# Shaping a minibinder against a Methanococcus voltae thioredoxin-like protein

The starting design was a 92-residue minibinder, set with two helices and an N-terminal loop against a thioredoxin-like fold domain-containing protein from Methanococcus voltae. Every structure and effect on binding described here came from computation, not experiment.

Target sequence: MSSKLVFKVYGLGCASCNKLFKDLNDAISDLKEAELKDYETEVLKVEDPKEIFKDVLNIPGLAINDEIMFEQEKPDKKQLIELIKEYLATEN

Starting design: PSSWSLRSLKKDLEKLMAAVDEGDPDMVIRIADILARRAKRLAKRFAKDPELSKHLKKLARFLEEDMRELLEGNPEEFREKVEEHYKEIFGQ

Folding the sequences together gives this model.
């Protein structure tokens, strides 16, 4: 059984997209020894407009394991921690 | 909605209905194609909720198989069917 989470951050390199990327990595780091301790995590930037706009209508956006969690929103670190915990609870 | 991804789907369905109301068929097609893929992924993710999963599968099939023909011939019927799927998934 694979316990891997791939996070995709959709953005064109703007300030808000870079902040989302940083805040997401910080959120993952905070959960590493807690809710994510048994998970392998990877964070990818999707910056090619053709690939971005196949998946979302607008940026910034976030996917976990190809499930779009939001688009055109800028959750802060605290909200991203809540989002990850909610995803894990729903996953099982 | 109880999850970030379902709330995001709800917002995009509302944008789809708005695009039909505005008479923007290119935008309708773009949103519908994204939504079909998102609904299929969510149906798998929520397999433990068979009623929700069933409605998500029906939405995906409708957007993949029926959308273009209905949009060309009877956009009002397309709009009504999108609203029906919206109500089945998100209630009332």
């Amino acid at each position: 059984m694979s316990s891997k989470l791939v996070f995709k951050v959709y953005g064109l390199g703007c300030a808000s997209c870079n902040k989302l990327f940083k805040d997401l990595n910080d959120a993952i780091s905070d959960l590493k020894e807690a809710e994510l301790k048994d998970y392998e995590t990877e964070v990818l930037k999707v910056e090619d407009p053709k690939e971005i706009f196949k998946d979302v209508l607008n940026i910034p956006g976030l996917a976990i394991n190809d499930e779009i969690m939001f688009e055109q929103e800028k959750p802060d670190k605290k909200q991203l921690i809540e989002l990850i915990k909610e995803y894990l609870a729903t996953e099982n | 909605p109880s999850s970030w991804s379902l709330r995001s789907l709800k917002k995009d369905l509302e944008k789809l209905m708005a695009a039909v109301d505005e008479g923007d068929p290119d935008m309708v097609i773009r949103i519908a194609d994204i939504l079909a893929r998102r609904a299929k992924r969510l149906a798998k993710r929520f397999a433990k909720d068979p009623e929700l999963s069933k409605h998500l599968k029906k939405l995906a099939r409708f957007l993949e198989e029926d959308m273009r023909e209905l949009l060309e011939g009877n956009p009002e019927e397309f709009r009504e069917k999108v609203e029906e799927h919206y109500k089945e998934i998100f209630g009332q």

The binder's second helix made most of the contact. At one end, its Arg30, Ile31 and Ile34 gathered around target Leu57; farther along, its Arg41, Leu42 and Arg45 lay against target Glu67, on an acidic stretch of surface. From the loop, binder Trp4 rested on a hydrophobic patch formed by target Met69, Phe70, Pro75 and Leu83, while the first helix faced target Glu71 and Glu73. Each variant was made from the best design so far, the template, and compared with it.

## 1. Positions 3, 4 and 30

The binder bearing histidine in place of Ser3 and tyrosine in place of both Trp4 and Arg30 was predicted to stick far worse than the template. No reliable pose emerged. A smaller ring at position 4 may have covered the hydrophobic patch less well, and Arg30's hydrogen bond to the target's Val56 backbone was probably missed.

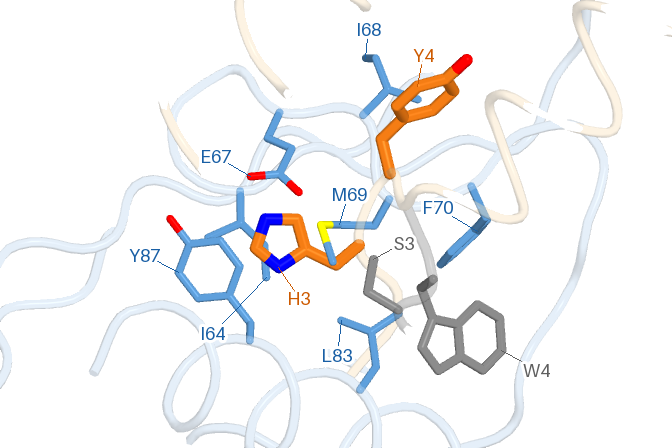
Tyrosine in place of Trp4 and histidine in place of Ser3, overlaid on the earlier pose near target Met69, Phe70 and Leu83, with old side chains gray, new ones orange and target residues blue. Throughout, dashed lines are the polar contacts of just the one model drawn; some don't hold up in repeat predictions, and the text doesn't count them.

## 2. Positions 12, 37 and 41

With glutamate in place of Asp12 and Arg41, and glutamine in place of Arg37, computed binding was far worse. The variant could not be placed with confidence. The arginines had hydrogen-bonded to the target backbone at Lys54 and Asp66, and making the binder more negative probably suited this acidic face poorly.

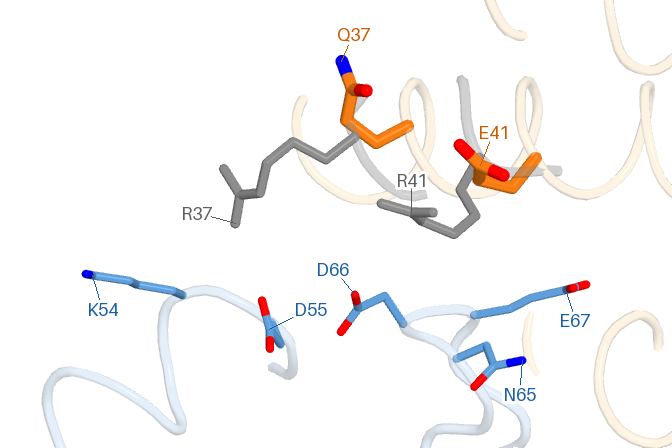
Glutamate in place of Arg41 and glutamine in place of Arg37, with target Lys54, Asp66 and Glu67.

## 3. Positions 5, 38 and 45

With isoleucine in place of Ser5, tryptophan in place of Arg38 and valine in place of Arg45, the binder was expected to bind much less tightly. Ile5 reached target Leu83, and Trp38 spread across target Ile68, Phe70 and Glu71. That packing apparently could not repay the losses, which included Arg45's salt bridges to target Glu67 and Glu91 and the second helix's hold on target Lys54.

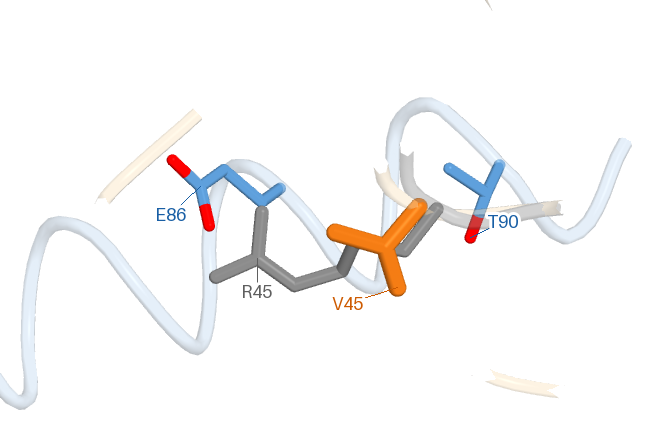
Valine in place of Arg45 near target Glu86 and Thr90, with the old binder overlaid on the new pose.

## 4. Position 42

Arginine in place of Leu42 was expected to strengthen the complex. Leucine had merely leaned on target Glu67, whereas arginine formed a salt bridge with it and a hydrogen bond to the target's Ile68 backbone, plausibly a better match for so polar a site. Binder Ser5 also left target Glu67 and Met69, joining Ser3 in hydrogen bonding to target Glu86. This variant became the template.

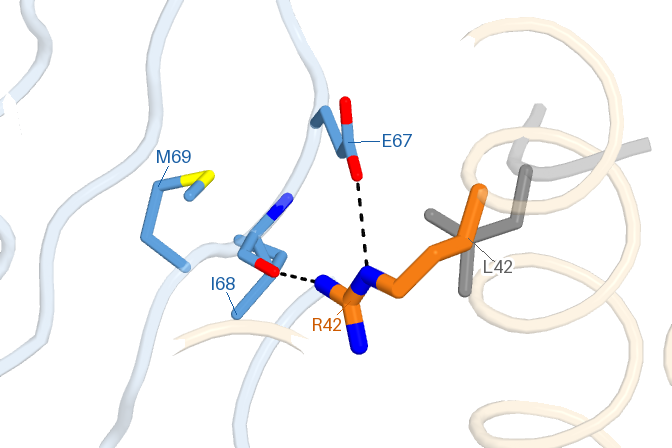
Arginine in place of Leu42, with target Glu67, Ile68 and Met69.

## 5. Position 8

Against the new template, phenylalanine in place of Ser8 bound far worse in the prediction. The ring lay on target Met69 and Phe70, but serine's hydrogen bond to the Met69 backbone disappeared, and binder Trp4 lost touch with Phe70. In this setting, the two binder rings may have competed for the same surface.

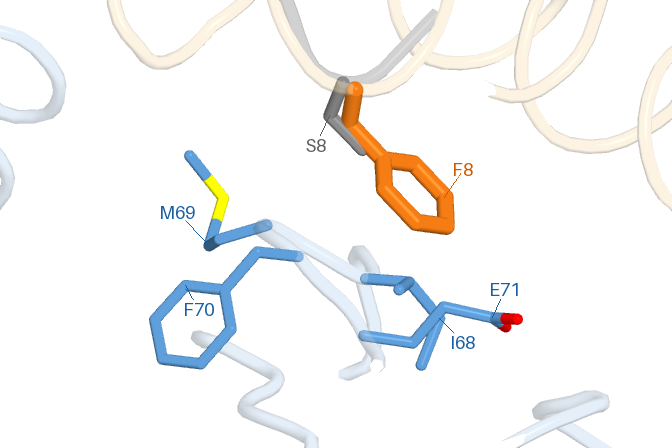
Phenylalanine in place of Ser8, with target Met69 and Phe70.

## 6. Positions 7, 41 and 42

With isoleucine in place of Arg7, glutamine in place of Arg41 and leucine in place of Arg42, modelled binding deteriorated sharply. Arg7's salt bridge to target Glu73 went, as did those from the other two arginines to target Glu67. Gln41 found the target's Asp66 backbone, but a neutral donor seemed unable to offset so much lost charge pairing.

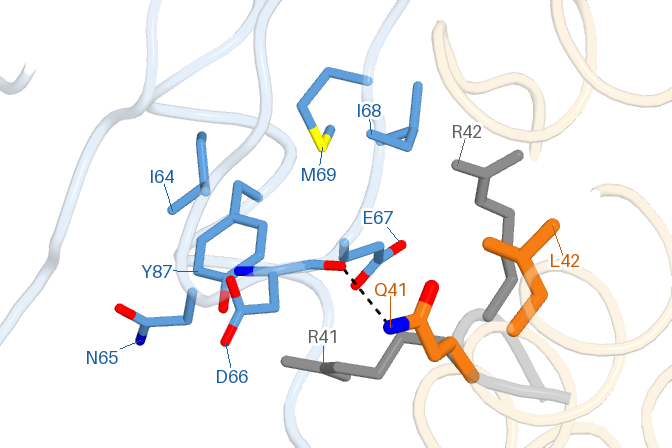
Glutamine in place of Arg41 and leucine in place of Arg42, with target Asp66, Glu67 and Ile68.

## 7. Position 41

The binder bearing asparagine in place of Arg41 was predicted to hold the target far more weakly. Arginine had engaged both the Asn65 backbone and the Glu67 carboxylate of the target; asparagine only grazed Asp66 and Glu67. Binder Ser5 also released target Glu86. This lone change suggested that position 41 needed length, positive charge or both.

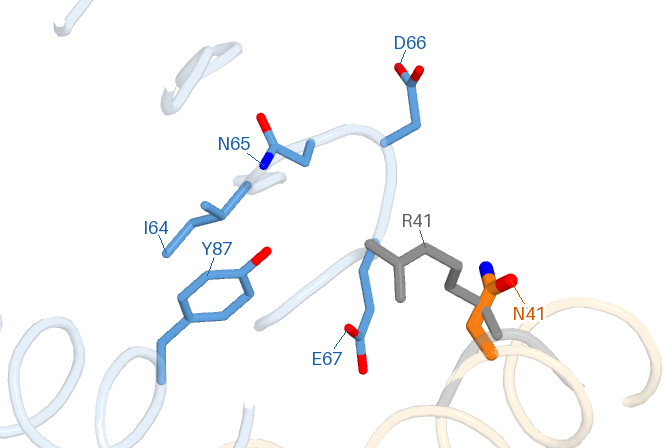
Asparagine in place of Arg41, with target Asn65, Asp66 and Glu67.

## 8. Positions 7, 38 and 45

With phenylalanine in place of Arg7, leucine in place of Arg38 and lysine in place of Arg45, predicted binding was much worse. These arginines had paired with target Glu73, Glu71 and Glu67, respectively, and only the lysine preserved a charge. Without a trustworthy pose, weaker electrostatic attraction remained only a likely explanation.

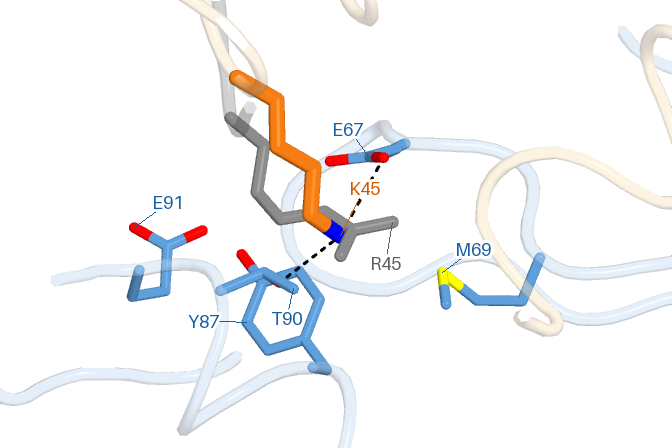
Lysine in place of Arg45, with target Glu67, Tyr87, Thr90 and Glu91.

## 9. Position 30

With methionine in place of Arg30, the binder was expected to bind far less tightly. Methionine still lay against target Leu57 but could not donate arginine's hydrogen bonds to the target backbone at Phe53 and Val56. Binder Arg41 also lost its salt bridge to target Glu67. The polar tip of Arg30 therefore seemed to anchor this end of the helix.

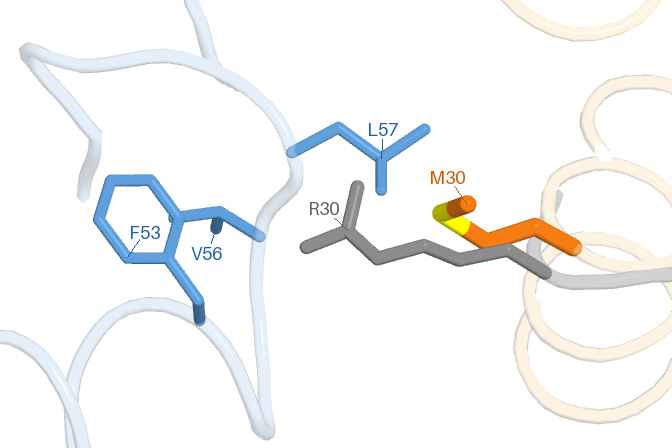
Methionine in place of Arg30, with target Phe53, Val56 and Leu57.

## 10. Positions 8, 30 and 42

Valine in place of both Ser8 and Arg30, together with asparagine in place of Arg42, was expected to weaken the complex greatly. Val8 touched target Phe70, but Val30 and Asn42 scarcely reached target Leu57 and Glu67. All three positions gave up hydrogen bonds to the target backbone, and position 42 its salt bridge too, so the cost may have been shared.

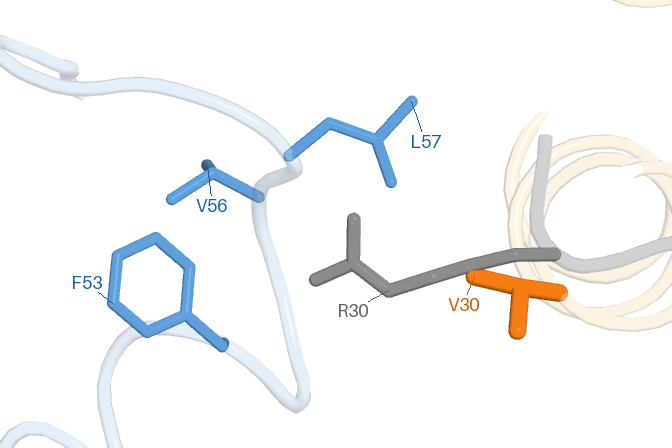
Valine in place of Arg30, with target Phe53, Val56 and Leu57.

## 11. Positions 31, 42 and 44

The variant with tyrosine in place of Ile31, glutamate in place of Arg42 and arginine in place of Lys44 was computed to bind far worse than the template. Its pose was uncertain. Glu42 would have faced a like charge in target Glu67, and tyrosine may have been too bulky where isoleucine had met target Leu57.

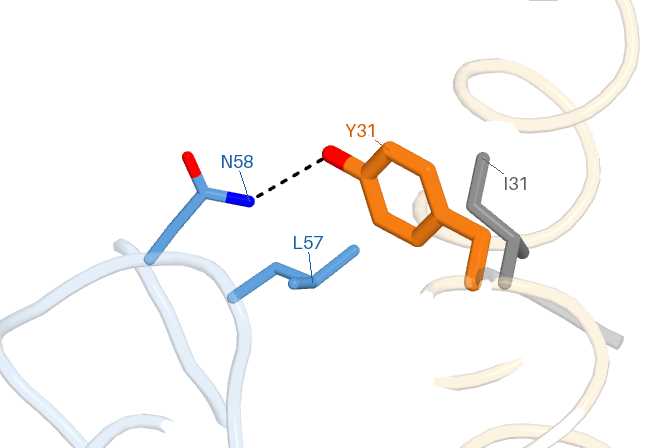
Tyrosine in place of Ile31, with target Leu57 and Asn58.

## 12. Position 7

With asparagine in place of Arg7, predicted binding fell steeply. The salt bridge to target Glu73 vanished, and the short amide found no lasting partner. Binder Ser5 and Arg41 also lost their bonds to target Glu86 and Glu67, suggesting that contact here helped seat the wider interface.

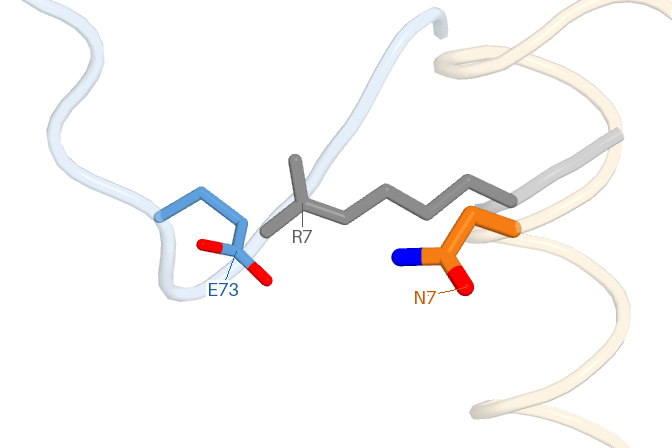
Asparagine in place of Arg7, with target Glu73.

## 13. Positions 7, 8 and 44

The binder bearing lysine in place of Arg7, alanine in place of Ser8 and phenylalanine in place of Lys44 was predicted to stick less well. Lysine kept the salt bridge to target Glu73. The cost may instead have come from the hydrogen bonds lost between position 8 and the target's Met69 backbone, and between the binder's backbone at 44 and target Asn92.

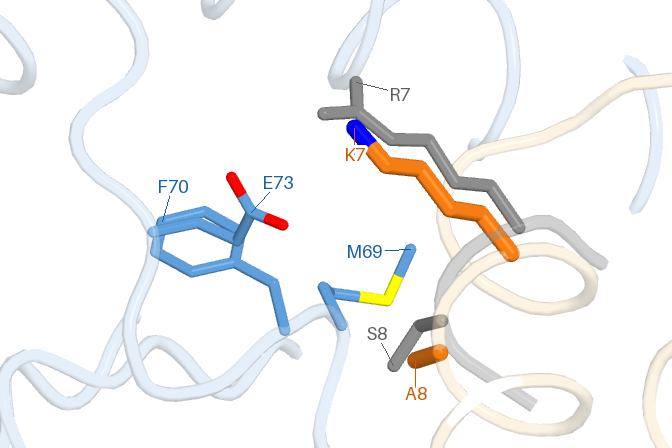
Alanine in place of Ser8 and lysine in place of Arg7, with target Met69, Phe70 and Glu73.

## 14. Positions 7, 38 and 47

With histidine in place of Arg7, glutamine in place of Arg38 and serine in place of Ala47, computed binding was better. His7 lay against target Glu73 and hydrogen-bonded to it, as asparagine had not. Position 38 traded a salt bridge to target Glu71 and a bond to the Asp55 backbone for hydrogen bonds to the target backbone at Asp66 and Ile68, a role suited to an amide that both donates and accepts. Ser47 made no persistent contact, while binder Ile34 settled onto target Lys54 and Asp55. No change could be credited alone, and all three passed into the new template.

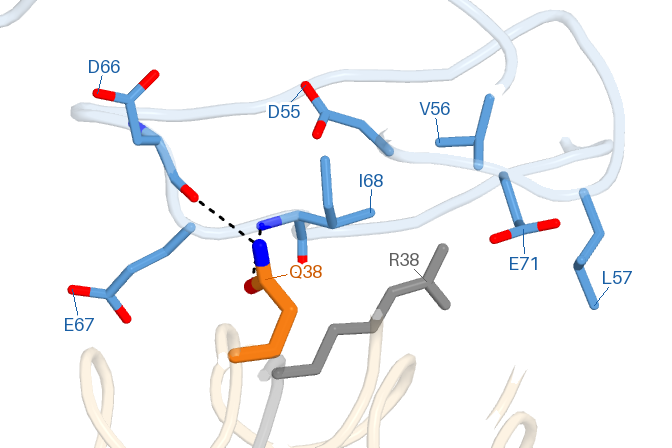
Glutamine in place of Arg38, with target Asp55, Asp66, Ile68 and Glu71.

## 15. Position 8

On this template, phenylalanine in place of Ser8 was expected to leave the complex about as stable. Serine now rested against target Ile68 and had no bond to Met69 to lose, perhaps explaining why the same change had cost so much earlier. The ring added contact with target Phe70 and Glu71, but binder Lys11 lost its salt bridge to target Glu73. The template kept serine.

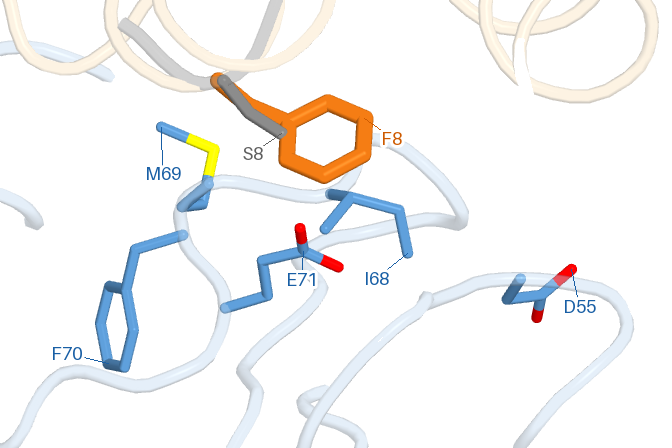
Phenylalanine in place of Ser8, with target Ile68, Phe70 and Glu71.

## 16. Positions 7, 8 and 45

The variant with arginine in place of His7, phenylalanine in place of Ser8 and asparagine in place of Arg45 was modelled as binding worse than the template. Arg7 regained its salt bridge to target Glu73, and Phe8 packed as it had alone. Asn45 still touched target Glu67 but lacked arginine's salt bridge to it and its reach to target Tyr87, Thr90 and Glu91. That was the likeliest cause, though it was not tested separately.

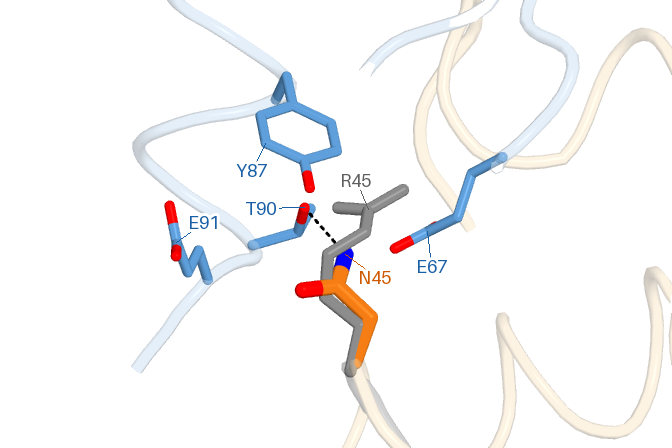
Asparagine in place of Arg45, with target Glu67, Tyr87, Thr90 and Glu91.

## The resulting design and the target's preferences

The best design was variant 14, carrying histidine in place of Arg7, glutamine in place of Arg38, arginine in place of Leu42 and serine in place of Ala47. It was predicted to bind far better than the start, through a confidently modelled interface.

Final design: PSSWSLHSLKKDLEKLMAAVDEGDPDMVIRIADILARQAKRRAKRFSKDPELSKHLKKLARFLEEDMRELLEGNPEEFREKVEEHYKEIFGQ

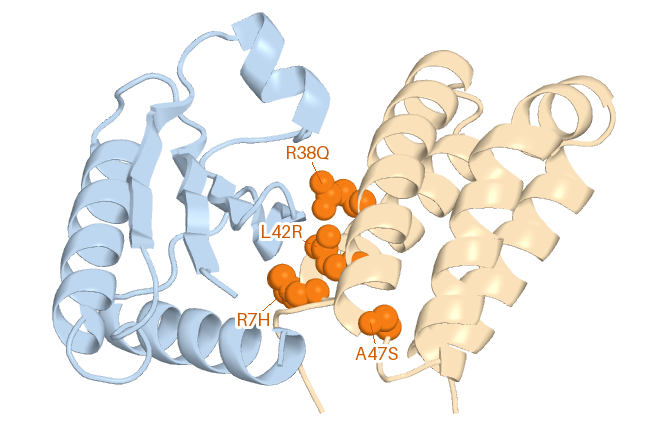
The final complex, with the target pale blue, the binder pale orange and side chains changed from the start as orange spheres.

The predictions favored long polar side chains that reached the target's carboxylates and exposed backbone. On the binder, that meant arginine at 30 for the backbone of target Phe53 and Val56, and arginines at 41, 42 and 45 around target Asp66 and Glu67. The best combination also put glutamine at 38 against the target backbone and, at 7, a histidine able to engage target Glu73. Binder Trp4 supplied hydrophobic contact with target Phe70, Pro75 and Leu83, as did Ile31 with target Leu57, though neither was varied alone.

The changes to avoid, by the same predictions, were acidic residues facing target Glu67 and short or nonpolar replacements for the anchoring arginines. Serine sufficed at binder position 8, where a larger ring was at best neutral.